Client: A phenylalanine near the N-terminus of my target, an ArsR family transcriptional regulator from Verrucomicrobiota, presents its ring amid a largely nonpolar helical surface.

The target is MFPMRNLVKFFAALADPTRLRLLNMMAGGEVCVCHFQGVLQTNQPKISRHLAYLKKAGLVEARRDGKWMHYRLKKQERELEKILAVTLEYVGREGAVRSDVKRLKQICCTPEK

The starting binder is MKKRKSKKARKRRVKRWVKILLKELIKYIPDHEPGVDAIEELYQALKKPKGPLTLEEIIKLFSKLAKKLEEAEKED

Folding the sequences together gives this model.
């Protein structure tokens, strides 16, 4: 079960276009923090603050791999999982957001040569 | 009686946030029945072509829901 404070954080976390873009990029799997910066073309501290917010809200979890942090969507309770899923469907309809996913794939391929 | 409620109090708070969510969303789900799988009904309504809400409206809805839930927490 969950306290009311966690619900407040959950919905507040979804009420931001940058955080929704980050969540959408993770819909296809785990993402390294450095790749978010390349896709969104914003500074690392701003992205780090958004990811921390999402983690504190219980929407994502982090995994350390050496010096790199990776983020993935965290499984939600049944009702909240459905809300998240439909939210990301709406996010995915935006043209800029579709470009995010396409660019993410391109960036990931480049570093691993 | 007035003492901290155990499981009933927690279940009541969960149902309260569901009611707040439904009050904000029911105008977009005309056939909704209170107390039934309301999140599933919202999900199905939003998956329809065009959906009942735009992305901007969803963002504003979630901001409003967060504020209402915070107010409800204060009232306890």
């Amino acid at each position: 079960m969950f306290p009311m404070r966690n619900l407040v954080k959950f919905f507040a976390a979804l009420a931001d276009p940058t955080r929704l873009r980050l969540l959408n990029m993770m819909a296809g799997g785990e993402v390294c923090v450095c790749h978010f910066q390349g896709v969104l073309q914003t500074n690392q501290p701003k992205i780090s603050r958004h990811l921390a917010y999402l983690k504190k809200a219980g929407l994502v979890e982090a995994r350390r791999d050496g010096k790199w942090m990776h983020y993935r969507l965290k499984k939600q309770e049944r009702e909240l999982e459905k809300i998240l899923a439909v939210t990301l469907e709406y996010v995915g309809r935006e043209g800029a957001v579709r470009s995010d996913v396409k660019r993410l794939k391109q960036i990931c391929c480049t570093p691993e040569k | 009686m007035k003492k901290r409620k155990s499981k009933k109090a927690r279940k009541r708070r969960v149902k309260r946030w569901v009611k707040i969510l439904l009050k904000e969303l029911i105008k977009y789900i005309p056939d909704h029945e209170p107390g039934v799988d309301a999140i599933e009904e919202l999900y199905q309504a939003l998956k329809k072509p065009k959906g009942p809400l735009t992305l901007e409206e969803i963002i504003k809805l979630f901001s409003k829901l967060a504020k209402k839930l915070e107010e409800a927490e204060k009232e306890d």

Consultant: That is target Phe11, which meets Phe62, Leu65, Ala66 and Leu69 on the binder's third helix. All structures and outcomes here are computed predictions, not measurements.

Client: How does L55M+E70L do?

Consultant: It scores above the start and becomes the parent. On helix 3, Met55 keeps leucine's contacts with target Val91 and Glu94, adds Pro17, Leu20 and Val97, and makes a backbone hydrogen bond to Glu94. Leu70, like the glutamate, lies against target Val8. Both plausibly improve nonpolar packing.

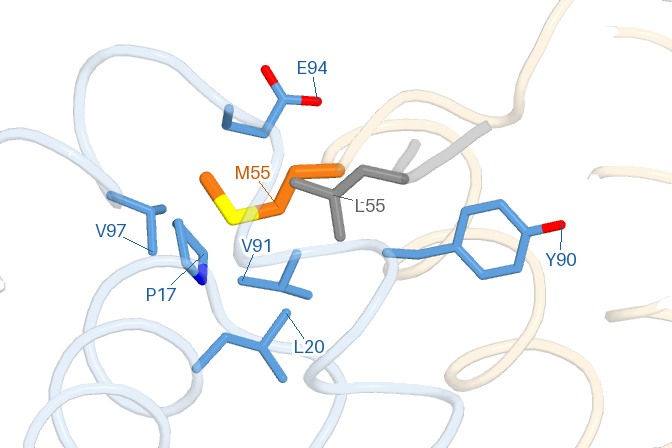
L55M (old side chain gray, new orange) among blue target residues including Pro17, Val91 and Glu94. Dashes in these pictures mark polar contacts in a single prediction; the discussion ignores those that don't recur across predictions.

Client: And P30L+I59E+A66I?

Consultant: Far below the parent, with no reliable binding arrangement. Binder Ile59 covered target Ala15, Asp16, Pro17 and Leu20, where glutamate may be repelled by the aspartate. Ile66 could crowd target Phe11 and Ala12, while binder Pro30 only grazed the target.

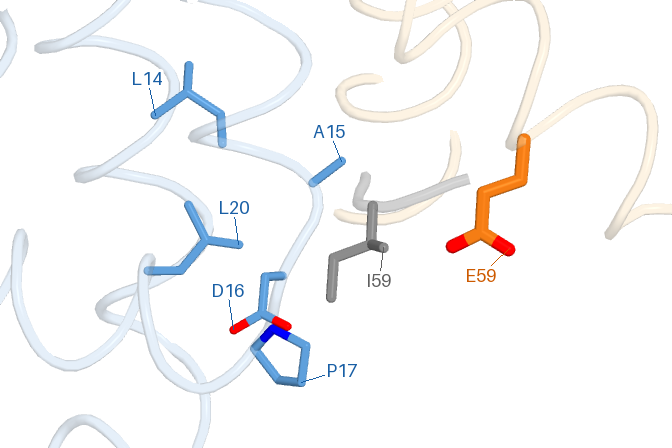
I59E laid onto the parent's pose, near target Ala15, Asp16 and Pro17.

Client: What about Y28H+L70W?

Consultant: It scores about level, so the parent stays. On helix 1, His28 loses tyrosine's contacts with target Phe2, Leu7, Glu79 and Leu80, while Trp70 still meets target Val8. The binder shifts, Leu53 replacing Trp17 against target Tyr90, which may compensate.

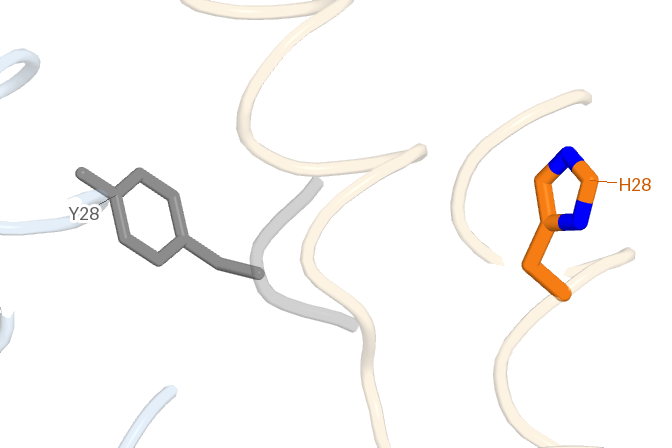
Y28H, with the old binder laid onto the new pose.

Client: Y28I+S63I?

Consultant: This falls far below the parent and cannot be placed confidently. Isoleucine may fit the tyrosine's site poorly, or be too bulky where binder Ser63 skimmed target Ala15.

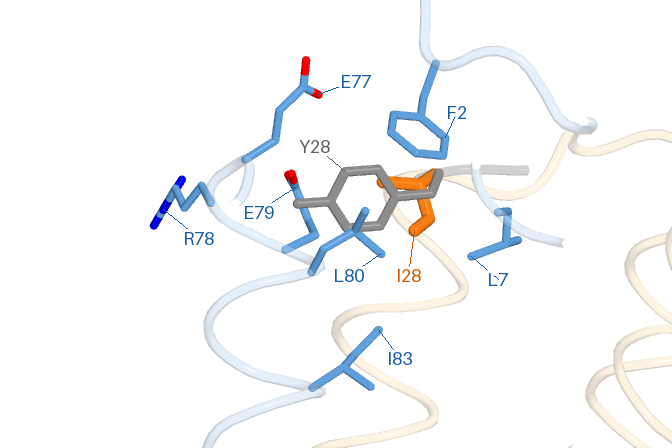
Y28I near target Phe2, Leu7, Glu79 and Leu80.

Client: What does I59A+F62N do?

Consultant: It scores below the parent. Ala59 loses target Leu20. Asn62 keeps target Phe11, Leu14 and Ala15 and hydrogen-bonds to Leu14's backbone, but loses Thr87, and the binder shifts. The bond probably cannot repay the lost nonpolar bulk.

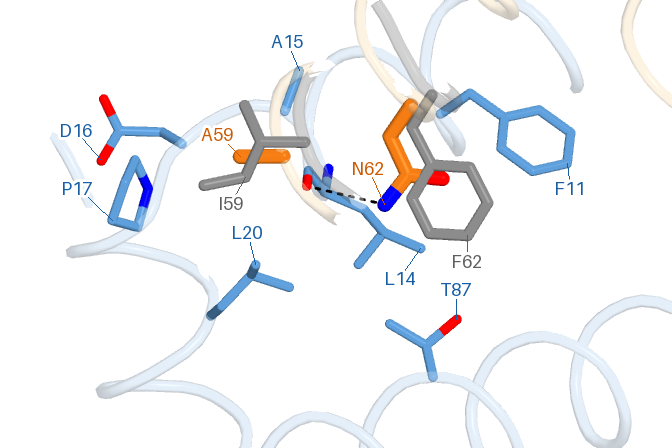
I59A+F62N near target Phe11, Leu14, Leu20 and Thr87.

Client: And P30Y+M55L+I59R?

Consultant: Above the parent, so all three carry forward. Leu55 trades target Leu20 and the Glu94 hydrogen bond for contact with Arg21. Arg59 also leaves Leu20, and Tyr30 has no lasting partner. These changes hardly explain the gain, though binder Val14 and Leu25 now reach target Tyr90 and Leu7, respectively.

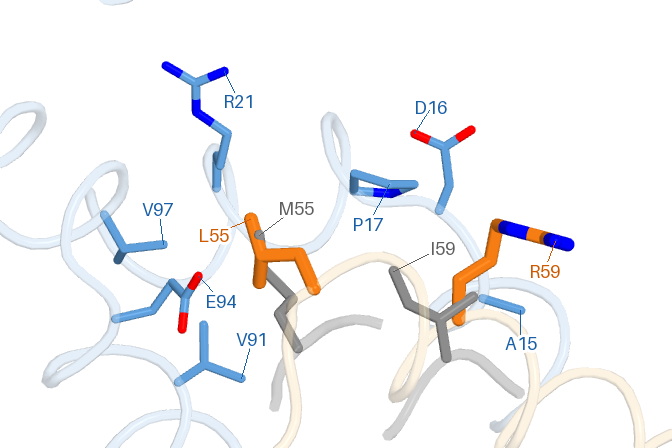
M55L+I59R near target Asp16, Pro17, Arg21 and Val91.

Client: How about V14F+R59A?

Consultant: That design scores above the parent and replaces it. On helix 1, Phe14 offers target Tyr90 a broader face than valine did. Ala59 touches target Ala15, Asp16 and Pro17 just as arginine did, suggesting length is unnecessary there. Either mutation could be responsible.

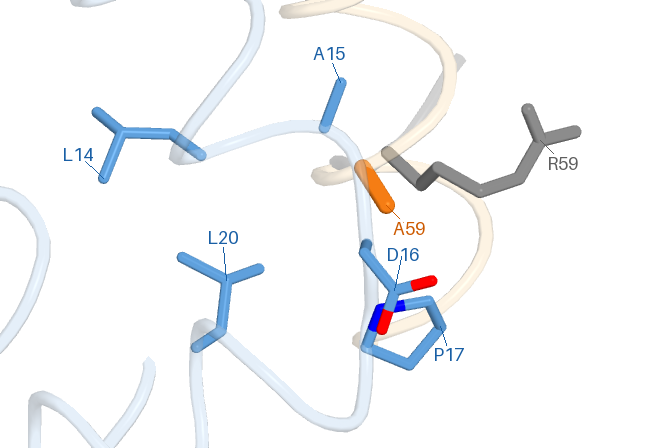
R59A beside target Ala15, Asp16 and Pro17.

Client: R13M+E24F?

Consultant: It lands far below the parent. Met13 removes a like-charge pairing with target Arg93. Binder Glu24 lay against target Lys82 and Ile83, whereas Phe24 reaches Phe2, Leu7, Phe11 and Leu80, among others. Binder Leu25 and Ile29 lose target Leu7, however, so the ring may displace its neighbours.

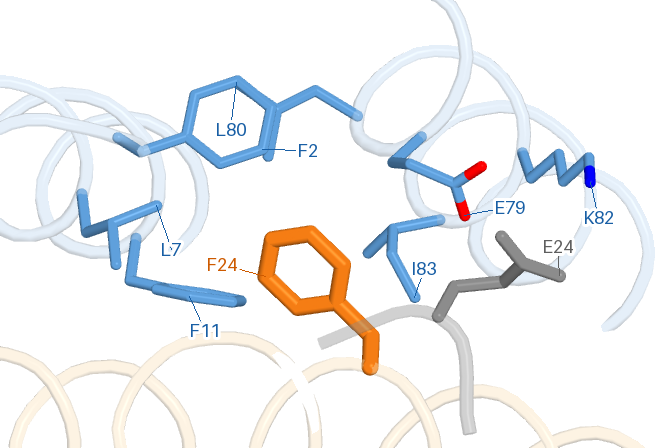
E24F among target Phe2, Leu7, Phe11 and Ile83.

Client: What happens with F62V+E75V?

Consultant: The score drops far below the parent's, and no dependable complex emerges. Binder Glu75, in a loop, had no stable contact, so the likelier cause is valine underfilling the space among target Phe11, Leu14, Ala15 and Thr87.

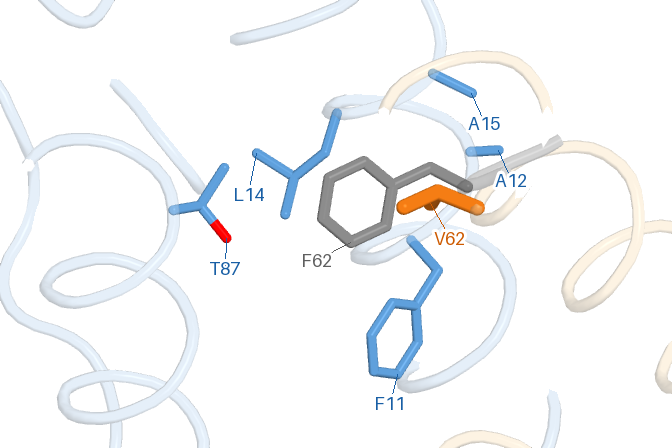
F62V near target Phe11, Leu14, Ala15 and Thr87.

Client: And F14K+E73Y?

Consultant: Below the parent. Lys14 still touches target Tyr90, but without an aromatic face. Tyr73 meets target Met4 and hydrogen-bonds to Arg5, but gives up glutamate's salt bridge to that arginine. Either loss might matter.

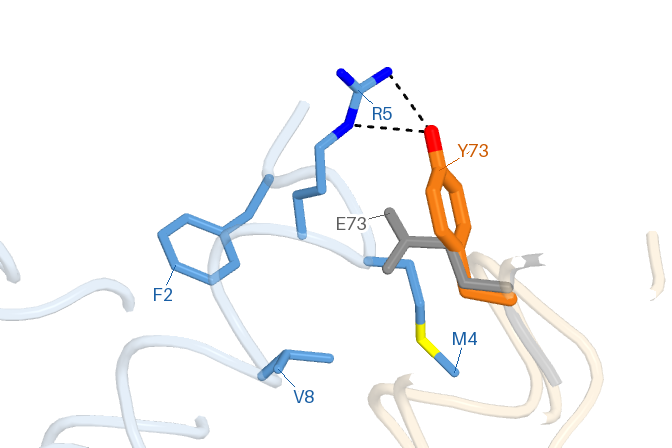
E73Y beside target Met4 and Arg5.

Client: P52Y+L55F?

Consultant: This scores below the parent. Loop residue Tyr52 only brushes target Tyr90, as proline did. Phe55 adds target Glu94 and Val97 to the current leucine's contacts, while binder Ile58 loses target Leu20. The contacts give no clear explanation.

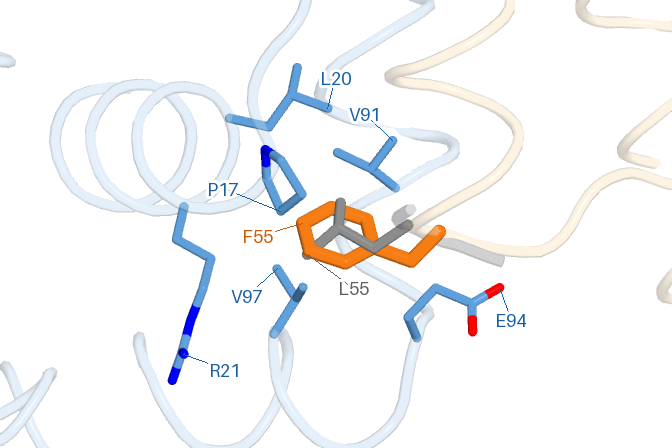
L55F among target Pro17, Leu20, Arg21 and Val91.

Client: How does F62S+L69H fare?

Consultant: Far below the parent, without a trustworthy pose. Binder Leu69 covered target Leu7, Val8 and Phe11, and binder Phe62 also met that ring. Making both polar probably leaves this greasy patch poorly matched.

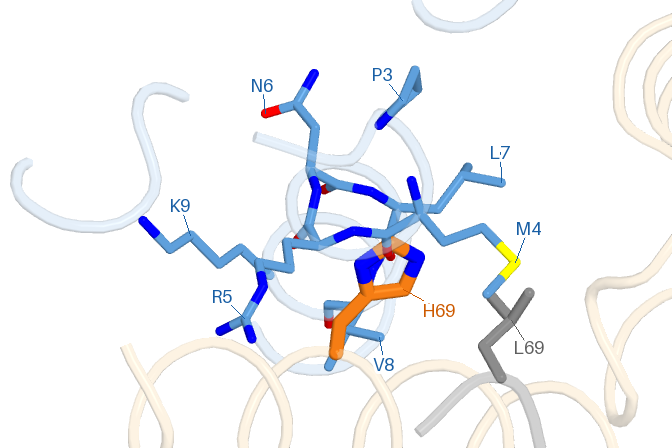
L69H laid onto the parent's pose, near target Met4, Leu7 and Val8.

Client: And F62V+E73D?

Consultant: It too scores far below, with no convincing placement. Aspartate may be too short for target Arg5, but F62V has now accompanied this outcome twice, which points toward the missing ring.

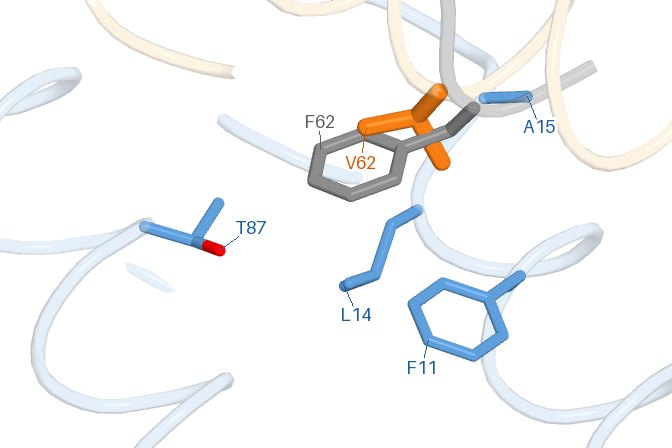
F62V beside target Phe11, Leu14, Ala15 and Thr87.

Client: What about W17N+K27R?

Consultant: The pair comes in far below the parent. On helix 1, Trp17 lay across target Val86, Thr87 and Tyr90 and hydrogen-bonded to Thr87, whereas little Asn17 scarcely reaches the target. Arg27 exchanges lysine's contact with target Glu79 for proximity to positive Lys82. Lost packing and repulsion may both contribute.

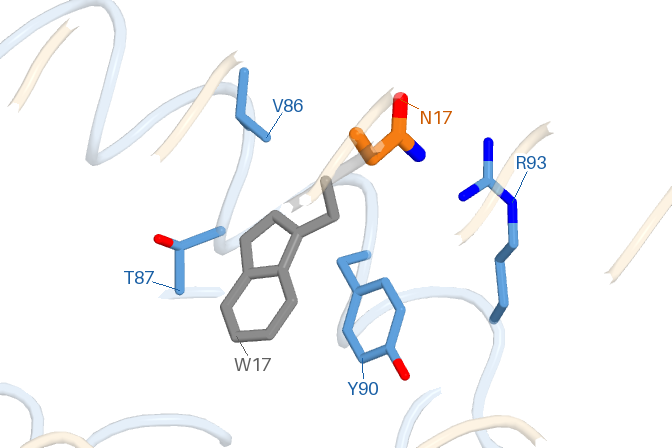
W17N near target Val86, Thr87, Tyr90 and Arg93.

Client: I20V+E73A?

Consultant: Roughly even with the parent, which is retained. Val20 keeps isoleucine's contact with target Val86. Ala73 forfeits the salt bridge and hydrogen bond to target Arg5, so those look dispensable.

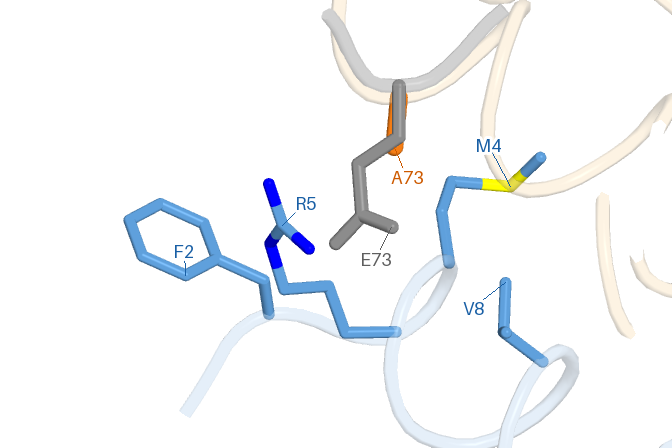
E73A beside target Met4 and Arg5.

Client: And Y28E+L65I?

Consultant: That scores far below the parent. Binder Tyr28 hydrogen-bonded to target Asn6 and rested on Leu7, Glu77, Glu79 and Leu80. Glu28 gains a salt bridge to target Arg78 but puts negative charge beside Glu79, a plausible cost. Ile65 keeps leucine's contact with target Phe11.

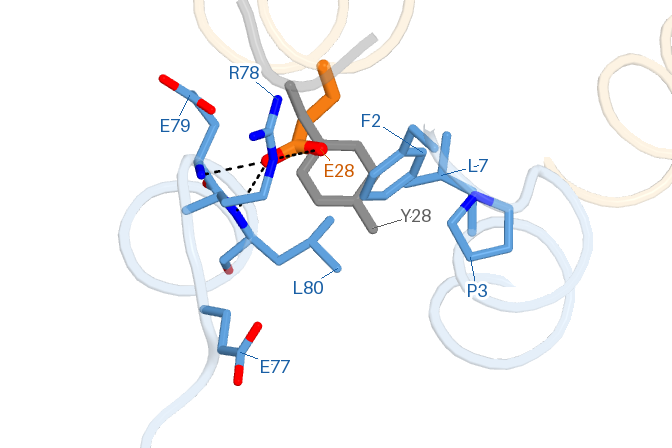
Y28E near target Leu7, Arg78, Glu79 and Leu80.

Client: What about Y28E+E75A?

Consultant: Again far below the parent. Glu28 holds no lasting contact here, and binder position 75 has none before or after, so Y28E is the likely cause. In both Glu28 designs, binder Leu25 also loses target Leu7.

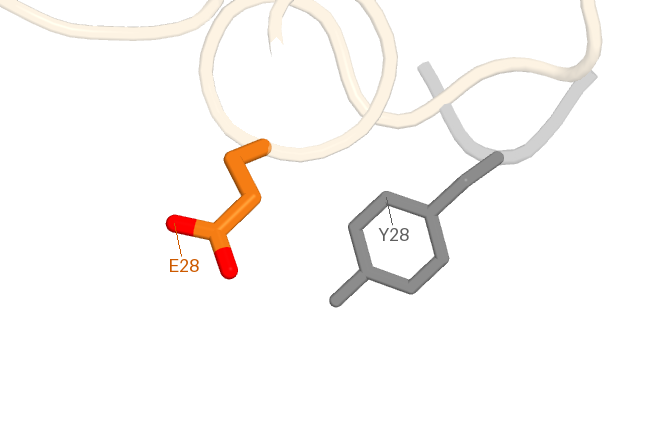
Y28E, with the old binder laid onto the new pose.

Client: Which design is best overall?

Consultant: The one carrying V14F+P30Y+I59A+E70L, with position 55 back to leucine. It scores far above the start, and its interface is confidently predicted.

Its sequence is MKKRKSKKARKRRFKRWVKILLKELIKYIYDHEPGVDAIEELYQALKKPKGPLTLEEIAKLFSKLAKKLLEAEKED

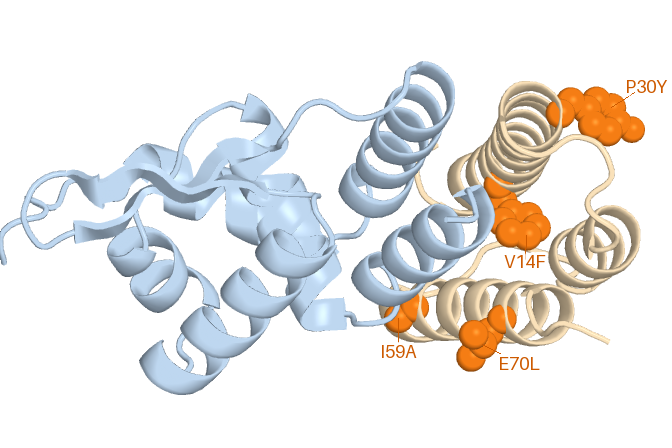
The final complex, target pale blue and binder pale orange, with side chains that differ from the start as orange spheres.

Client: So what does this target want?

Consultant: The predictions favor nonpolar packing from two binder helices. On helix 3, keep Phe62, Leu65, Ala66 and Leu69 around target Phe11, Leu70 on target Val8, and leucine or methionine at 55 near target Pro17 and Val91. Alanine suffices at 59, and 73 seems not to need its charge. On helix 1, they favor aromatic residues at 14 and 17 against target Tyr90, and tyrosine at 28 by target Leu7, though histidine is tolerated in one design.

They disfavor smaller or polar replacements for binder Phe62 and Trp17, glutamate at 28 or 59 beside target acids, and phenylalanine at 24 or 55, despite its extra contacts. Since every design combines mutations, each single-position preference remains an inference.